Designing a nanobody against the Spo0A C-terminal domain

The target is a Spo0A C-terminal domain-containing protein from Eubacteriales, and the binder is a nanobody of 120 residues. Nothing here is measured: the structures are computed, and every statement about binding is inferred from them.

Target sequence: MMTNKIYGLLSSLGITANYAGFFYVADAVSMAFSDTGNLLLVTKRLYPQIAKRYNTSAKNVERNIRTIINVAWENNPQLLVDLAQNPLPCKPTPSEFIAILTISLLHSESA

Starting nanobody: QVQLVESGGGLVQPGGSLRLSCAASGFALSDAFSSWVRQAPGEGFEWVSSITKYGKTFDGDSAKGRFTTSRDDAKNTLYLQMSNLQPEDTGVYYCATIRFTRTRGLQISWGQGTQVTVSS

Folding the sequences together gives this model.
Amino acid sequence: MMTNKIYGLLSSLGITANYAGFFYVADAVSMAFSDTGNLLLVTKRLYPQIAKRYNTSAKNVERNIRTIINVAWENNPQLLVDLAQNPLPCKPTPSEFIAILTISLLHSESA
Amino acid sequence: QVQLVESGGGLVQPGGSLRLSCAASGFALSDAFSSWVRQAPGEGFEWVSSITKYGKTFDGDSAKGRFTTSRDDAKNTLYLQMSNLQPEDTGVYYCATIRFTRTRGLQISWGQGTQVTVSS
Repeated sequence: MMTNKIYGLLSSLGITANYAGFFYVADAVSMAFSDTGNLLLVTKRLYPQIAKRYNTSAKNVERNIRTIINVAWENNPQLLVDLAQNPLPCKPTPSEFIAILTISLLHSESA
Repeated sequence: QVQLVESGGGLVQPGGSLRLSCAASGFALSDAFSSWVRQAPGEGFEWVSSITKYGKTFDGDSAKGRFTTSRDDAKNTLYLQMSNLQPEDTGVYYCATIRFTRTRGLQISWGQGTQVTVSS
């Protein structure tokens, strides 16, 4: 639904489709955009669903998301701060990263 | 120090109404993304509704047309007004928040839940 917007946001953070985490985060954000309860239950709901879709484990999903967070933090930490609309003294956890992206898109949604 | 306390649950007949409250302390709800979530016996969690820090609301399928989420910033309290309740709405209702802490990043907090029972 918001696929191109999510891809553009990840690209702005320096993340490209050669990272497995690119697709994992895009799916996580899309699911959470459609059902915001997913932001409360990332480990219990999002990771297992993504792991099943990509025939991998929830642990591997989380690992790959941490990798792209490192890339984003190195390339454009100010964009993450702007999206969070709050200071970020340290790089976000995977759950925080997914929440930052999703809530930012929800705020930009037209009625 | 951070606390969310739900209240207002109880026994109600089908078609009835309840208003749930979630009193927050230790942080301002106007700085948080807040949600109502419910759990029926033997079921997983179901998202009911959310409200952004700016007051924009998002409703799950079960809430549309029947439930209204609102926030009173002066009382630091989140509300869920439920109408036309049915037995399928029976469960424990939780408020949960996503907010920024001064120590680090976003943090998720849950209340203890309040029981809603819809039965004749």

Numbering runs sequentially along each chain, without an antibody scheme. In the starting model, framework residues Phe45, Trp47 and Trp110 lie against the target's stretch from Asp35 to Leu41, joined by Ala96, Ile98 and Ile108 of CDR3. Trp47 and Ser50 hydrogen-bond to target Thr36. CDR1 and CDR2 meet the target helix bearing Ile103, Leu106 and His107, while CDR3 also reaches target Asn86 and Glu96. Each design alters the binder and is compared with the incumbent, the best design so far.

What happens when Thr52 in CDR2 changes to Pro? The design is predicted to bind worse. Threonine rests against target His107, and the variant has no reliable pose. Proline restricts the backbone and removes an amide hydrogen, which may distort the loop.

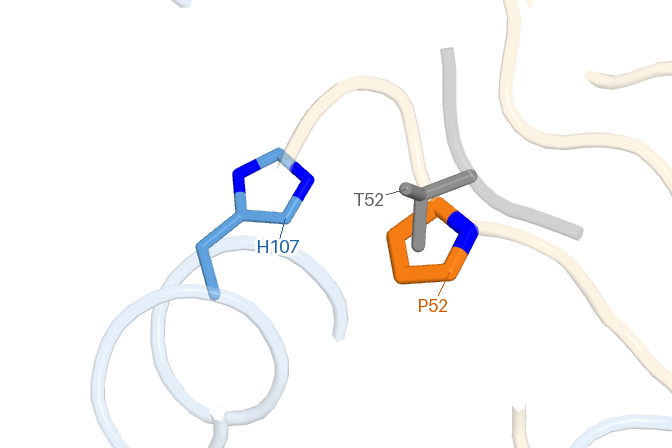
Thr52 to Pro near target His107, with the old side chain gray, the new one orange and target residues blue. Each close-up shows one of several predicted models, with close polar atoms joined by dashes; the text follows the consensus of the predictions, so the two can differ.

What about Tyr54 to Leu, Lys56 to Arg and Phe58 to Ile, all in CDR2? The calculation strongly disfavors them. Tyr54 hydrogen-bonds to target Gln85 and lies against target His107, Phe58 covers target Leu106, and Lys56 only grazes the surface. Leucine cannot supply that hydrogen bond, but with three substitutions and no dependable pose, the cause stays open.

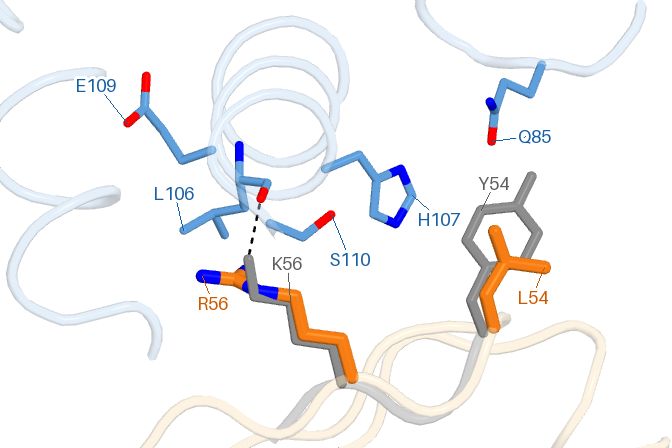
Lys56 to Arg and Tyr54 to Leu, with target Gln85, Leu106, His107 and Glu109.

How does CDR3 respond to Phe100 to Leu, Thr103 to Val and Leu106 to Arg? Together they are predicted to be damaging. Position 100 moves from target Asn86 to Ala99 and Ile100, position 103 loses a faint touch on target Pro89, and arginine gives up leucine's packing and backbone hydrogen bond with target Glu96. Binder Lys53 and Tyr54 add contacts with target Gln85, apparently without compensating. An opposite charge near glutamate does not guarantee a salt bridge.

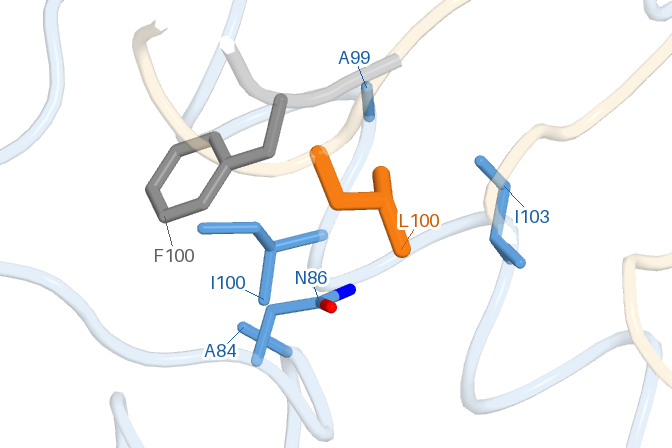
Phe100 to Leu near target Asn86, Ala99 and Ile100, with the old binder laid onto the new pose.

How does Thr52 to Tyr fare? Predicted binding is worse. The ring reaches target Ile103 as well as His107, but binder Tyr54 loses its hydrogen bond to target Gln85. The added bulk may displace a useful neighbor.

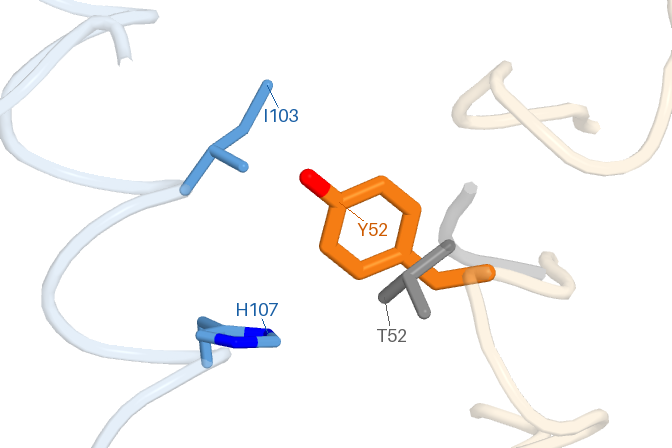
Thr52 to Tyr beside target Ile103 and His107.

What follows from Tyr54 to Lys, with Thr103 to Ile and Arg104 to Ala in CDR3? The design is expected to bind far worse, and its placement is uncertain. The two original CDR3 residues merely brush target Pro89 and Glu96, so the loss of tyrosine's contacts with target Gln85 and His107 is a plausible, unproven cause.

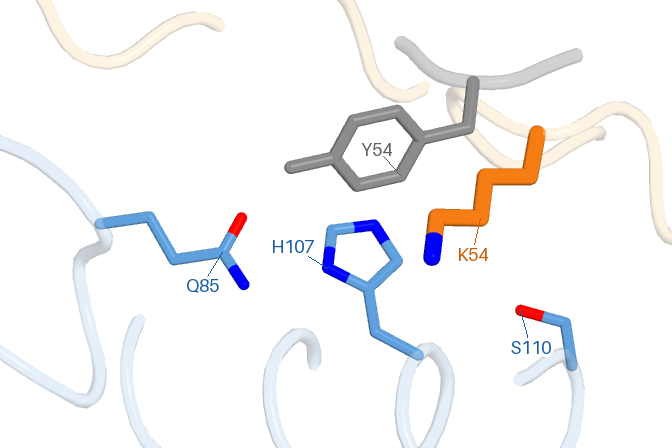
Tyr54 to Lys, with target Gln85, His107 and Ser110.

What does Ile98 to Tyr do in CDR3? It is predicted to be severely damaging. Isoleucine nestles against target Leu39 and Leu40, whereas tyrosine yields no convincing complex. A larger ring with a polar tip probably fits this hydrophobic patch poorly.

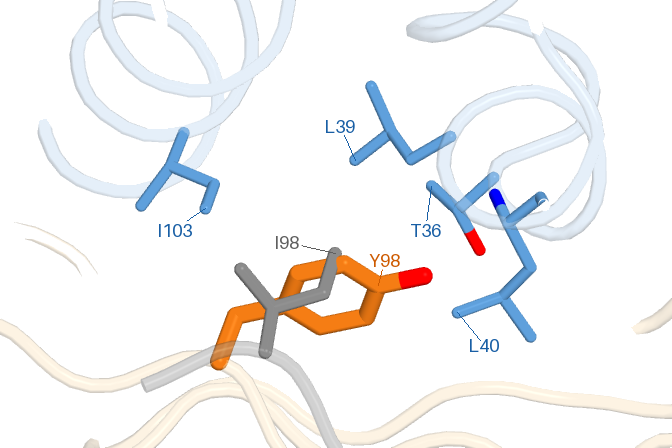
Ile98 to Tyr among target Thr36, Leu39, Leu40 and Ile103.

And Ser35 to Arg in CDR1, with Phe100 to Ser and Gly105 to Leu in CDR3? This set is heavily disfavored by the calculation, with no trustworthy pose. It puts a bulky charge near target Leu40, removes the ring from target Asn86 and adds a side chain near target Glu96. Any of these could contribute.

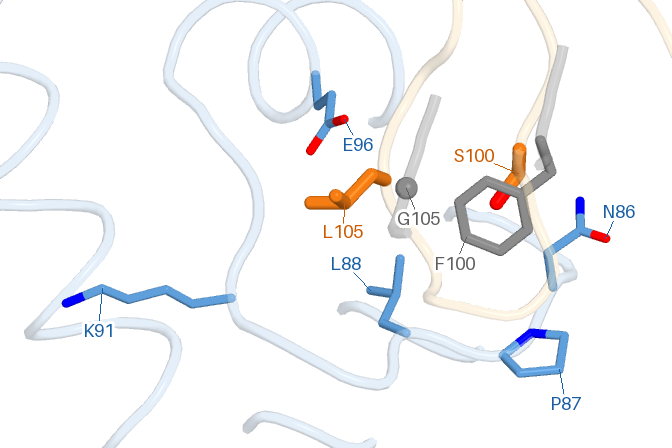
Phe100 to Ser and Gly105 to Leu near target Asn86 and Glu96, with the variant laid onto the earlier design's pose.

What is the effect of Tyr54 to Ser alone? The variant is predicted to bind worse, and it lacks a settled pose. Serine keeps a hydroxyl but is probably too short to reach target Gln85, and it has no ring to lay against target His107.

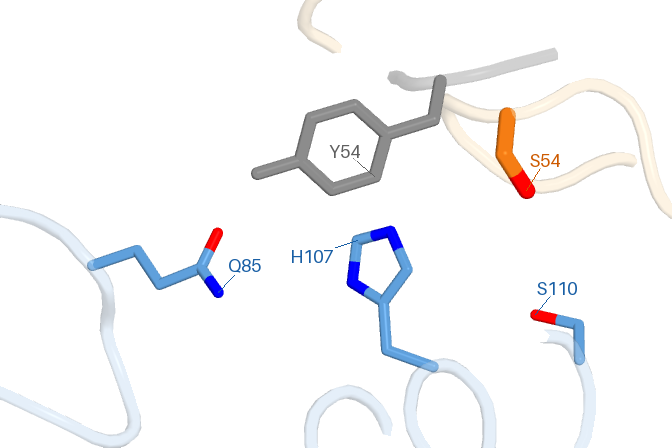
Tyr54 to Ser, with target Gln85, His107 and Ser110.

How about Phe58 to Ser? Computed binding falls sharply. Phenylalanine covers target Leu106, and with serine the nanobody cannot be placed reliably. That leucine seems to need a nonpolar partner of some size.

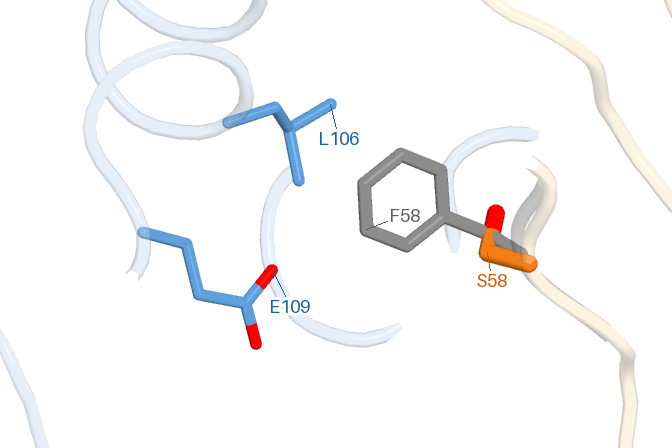
Phe58 to Ser near target Leu106 and Glu109, with the variant laid onto the earlier design's pose.

Where does Phe100 to Met lead? The calculation disfavors it. Methionine still lies against target Asn86 and even gains a backbone hydrogen bond to it, so the contacts do not explain the loss. The rigid ring may help shape the loop.

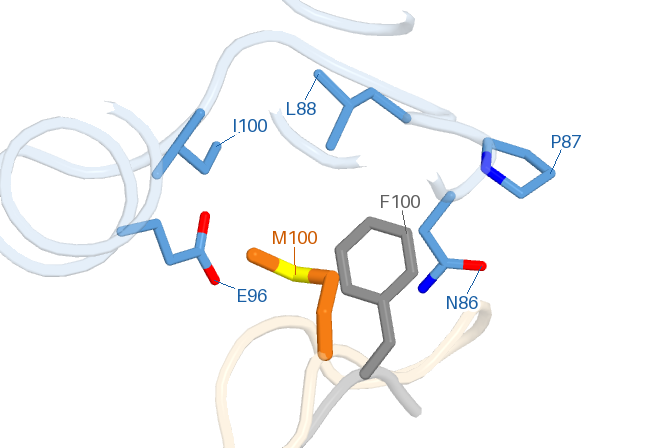
Phe100 to Met, with target Asn86, Pro87, Leu88, Glu96 and Ile100.

What comes of Thr52 to Ser, Lys56 to Arg and Ile98 to Leu? The combination is predicted to bind worse. Serine retains little contact with target His107, arginine packs against and hydrogen-bonds to target Ser110, and leucine keeps target Leu39 and Leu40. Thinner packing at 52 may matter, though it is not isolated.

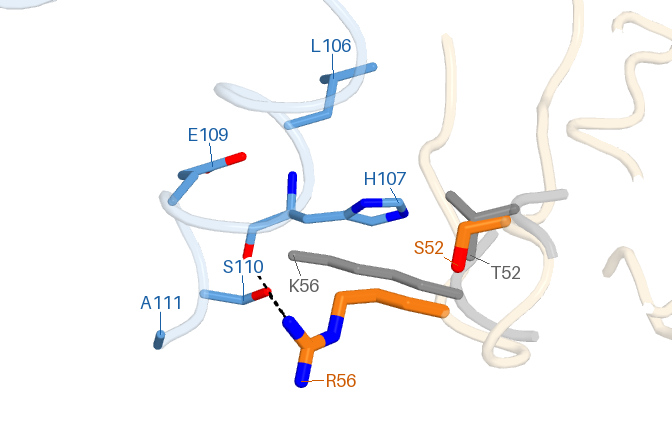
Lys56 to Arg and Thr52 to Ser, with target Leu106, His107, Glu109 and Ser110.

What happens with Phe33 to Leu in CDR1? It is predicted to bind far better and becomes the incumbent. Phenylalanine meets target Thr36, Ile103 and Leu106; leucine keeps only Ile103, while binder Lys53 now rests on target His107. The smaller side chain may let CDR2 settle more closely, so fit could matter more than the number of contacts.

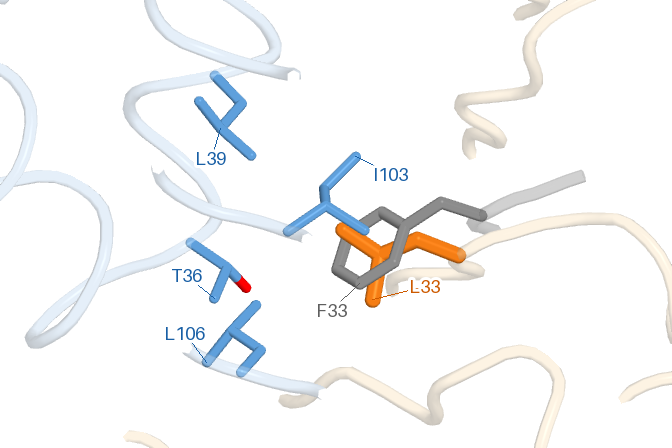
Phe33 to Leu among target Thr36, Leu39, Ile103 and Leu106.

With Leu33 in place, what do Ser34 to Ala, Phe58 to Leu and Gly105 to Asn bring? They are predicted to be advantageous, and all are carried forward. Position 34 has no lasting target contact either way, and Leu58 still covers target Leu106. Where glycine only skimmed target Glu96, asparagine packs against Leu88, Cys90 and Glu96, hydrogen-bonding to Glu96 and the Cys90 backbone. Binder Lys56 gains a hydrogen bond to the target's Glu109 backbone and Phe100 reaches target Ile103, while binder Leu106 loses its backbone bond to Glu96. Asparagine's amide, both donor and acceptor, suits this site, but the credit belongs to the set.

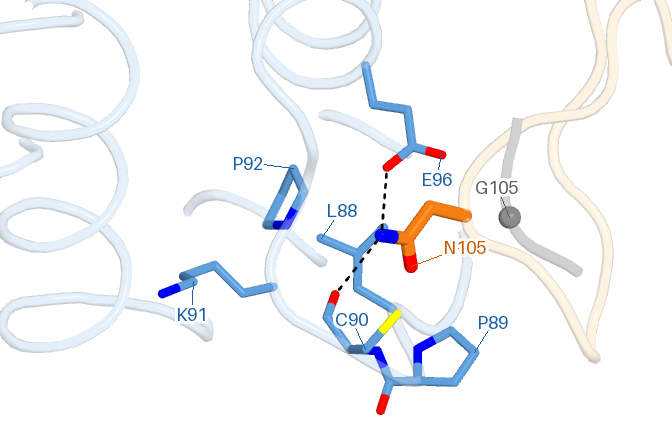
Gly105 to Asn, with target Leu88, Cys90 and Glu96.

What about Lys56 to Ile? The calculation goes against it. Isoleucine leans on target Ser110 but cannot make lysine's hydrogen bond to the target's Glu109 backbone, which probably accounts for the loss.

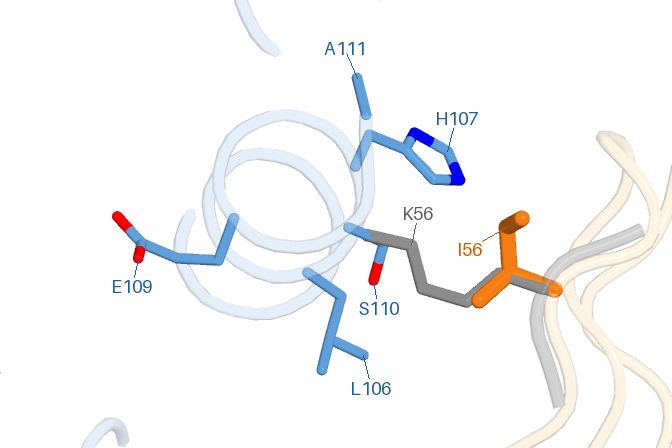
Lys56 to Ile near target Glu109 and Ser110.

How does the binder's Leu106 to Met fare? It is predicted to bind better and takes over as incumbent. Leucine rests only on target Glu96, whereas methionine spreads across Ser95, Glu96 and Ala99. Its long, flexible chain seems to follow the helix surface, even though binder Phe100 loses contact with target Ala84 and Ile103.

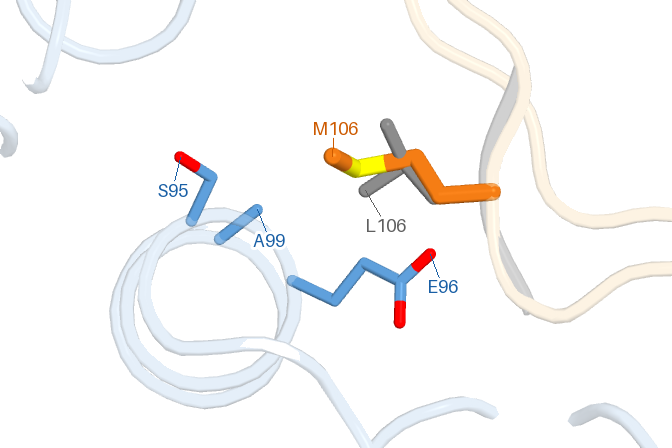
Leu106 to Met against target Ser95, Glu96 and Ala99.

What if Tyr54 to Lys accompanies Asn105 to Gly and Met106 to Leu? Predicted binding is far worse. Lysine holds neither target Gln85 nor His107, glycine loses asparagine's hydrogen bonds, and leucine retreats to target Glu96, regaining its backbone bond. Binder Leu33 also leaves target Ile103. Several supports go at once, so none takes the blame alone.

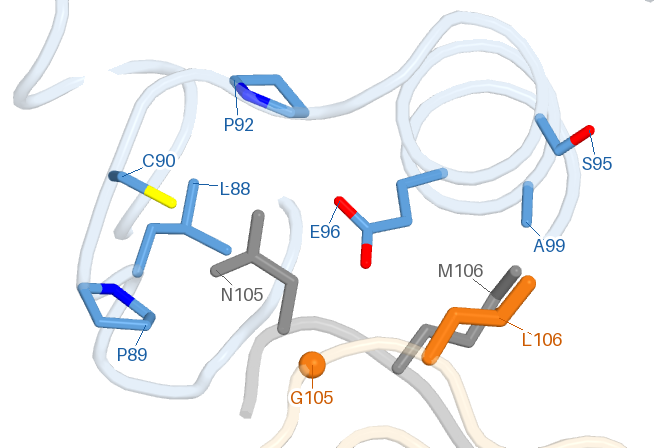
Asn105 to Gly and Met106 to Leu, with target Leu88, Cys90, Ser95, Glu96 and Ala99.

What does Thr52 to Ile do? It is predicted to be tolerated, with essentially no change, and the incumbent stays. Both residues are beta-branched and lie against target His107, suggesting that shape matters more here than the hydroxyl.

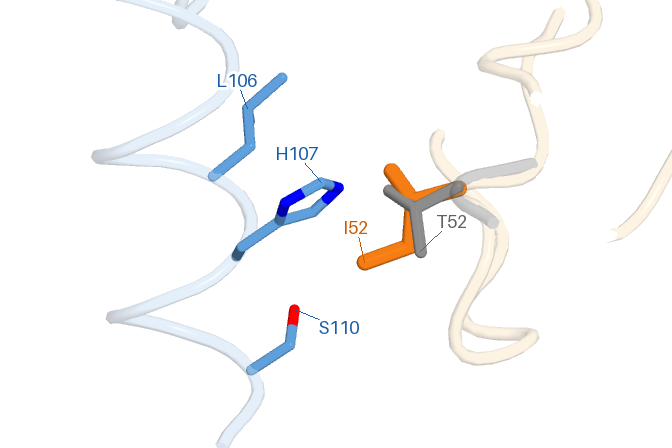
Thr52 to Ile, with target Leu106, His107 and Ser110.

How does CDR3 take Arg104 to Tyr, Asn105 to Arg and Met106 to Tyr? The design is expected to bind worse. Tyr104 firms up a faint contact, packing against target Pro87 and Pro89. Tyr106 keeps target Glu96 and Ala99, adding a backbone bond to Glu96 but losing Ser95, and binder Lys56 picks up target Ser110. Arg105, however, hardly reaches target Glu96, and binder Thr101 loses its backbone bond to target Asn86. Losing asparagine's network plausibly outweighs the new packing.

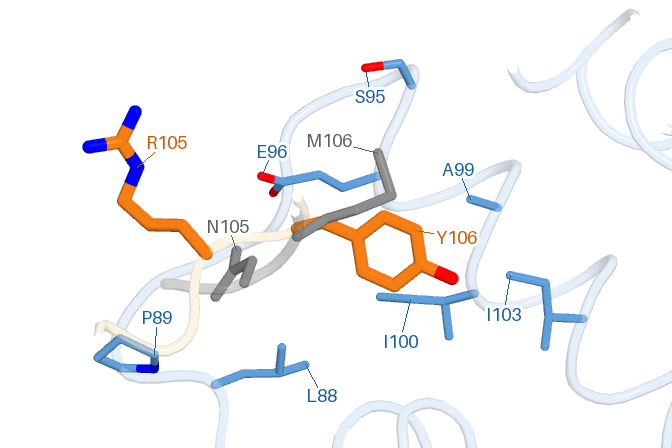
Met106 to Tyr and Asn105 to Arg, with target Leu88, Ser95, Glu96 and Ala99.

What does Tyr54 to Ser do in the present incumbent? It is disfavored by the calculation. Serine makes no consistent target contact, forfeiting Gln85 and His107, which supports the inference that this position needs tyrosine's reach and ring.

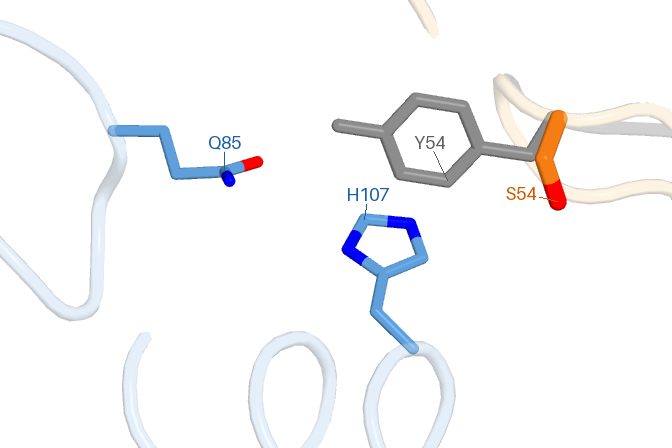
Tyr54 to Ser beside target Gln85 and His107.

The best design overall carries Phe33 to Leu, Ser34 to Ala, Phe58 to Leu, Gly105 to Asn and Leu106 to Met. It is predicted to bind far better than the start, with a confidently modelled interface.

Final nanobody: QVQLVESGGGLVQPGGSLRLSCAASGFALSDALASWVRQAPGEGFEWVSSITKYGKTLDGDSAKGRFTTSRDDAKNTLYLQMSNLQPEDTGVYYCATIRFTRTRNMQISWGQGTQVTVSS

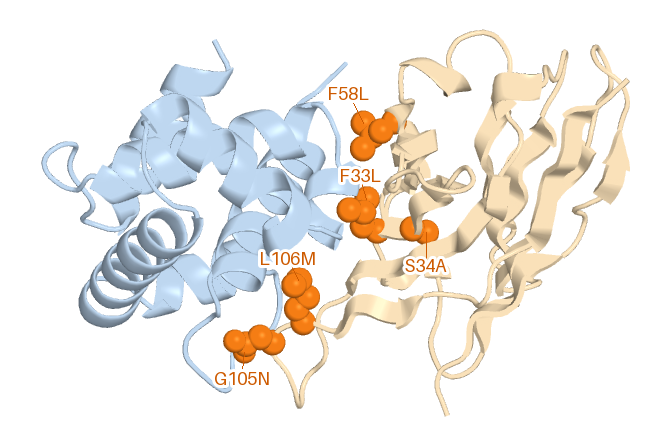
The whole final complex, with the target pale blue, the binder pale orange and side chains that differ from the start as orange spheres.

What does this target want from a binder? The predictions favor hydrophobic cover of target Leu39, Leu40 and Leu41, supplied by Ile98 and the unvaried Phe45, Ala96, Ile108 and Trp110, with Trp47 and Ser50 hydrogen-bonding to target Thr36. Along the target's Ile103 to His107 stretch, they favor leucine at 33, threonine or isoleucine at 52 and a sizable nonpolar residue at 58. Tyr54 should span target Gln85 and His107, and Lys56 should reach the target's Glu109 backbone. In CDR3 they favor phenylalanine at 100 against target Asn86, asparagine at 105 bridging target Cys90 and Glu96, and methionine at 106 along the helix. They weigh against proline at 52, tyrosine at 52 or 98, serine at 54 or 58, isoleucine at 56 and methionine at 100, and against adding contacts at the cost of established ones.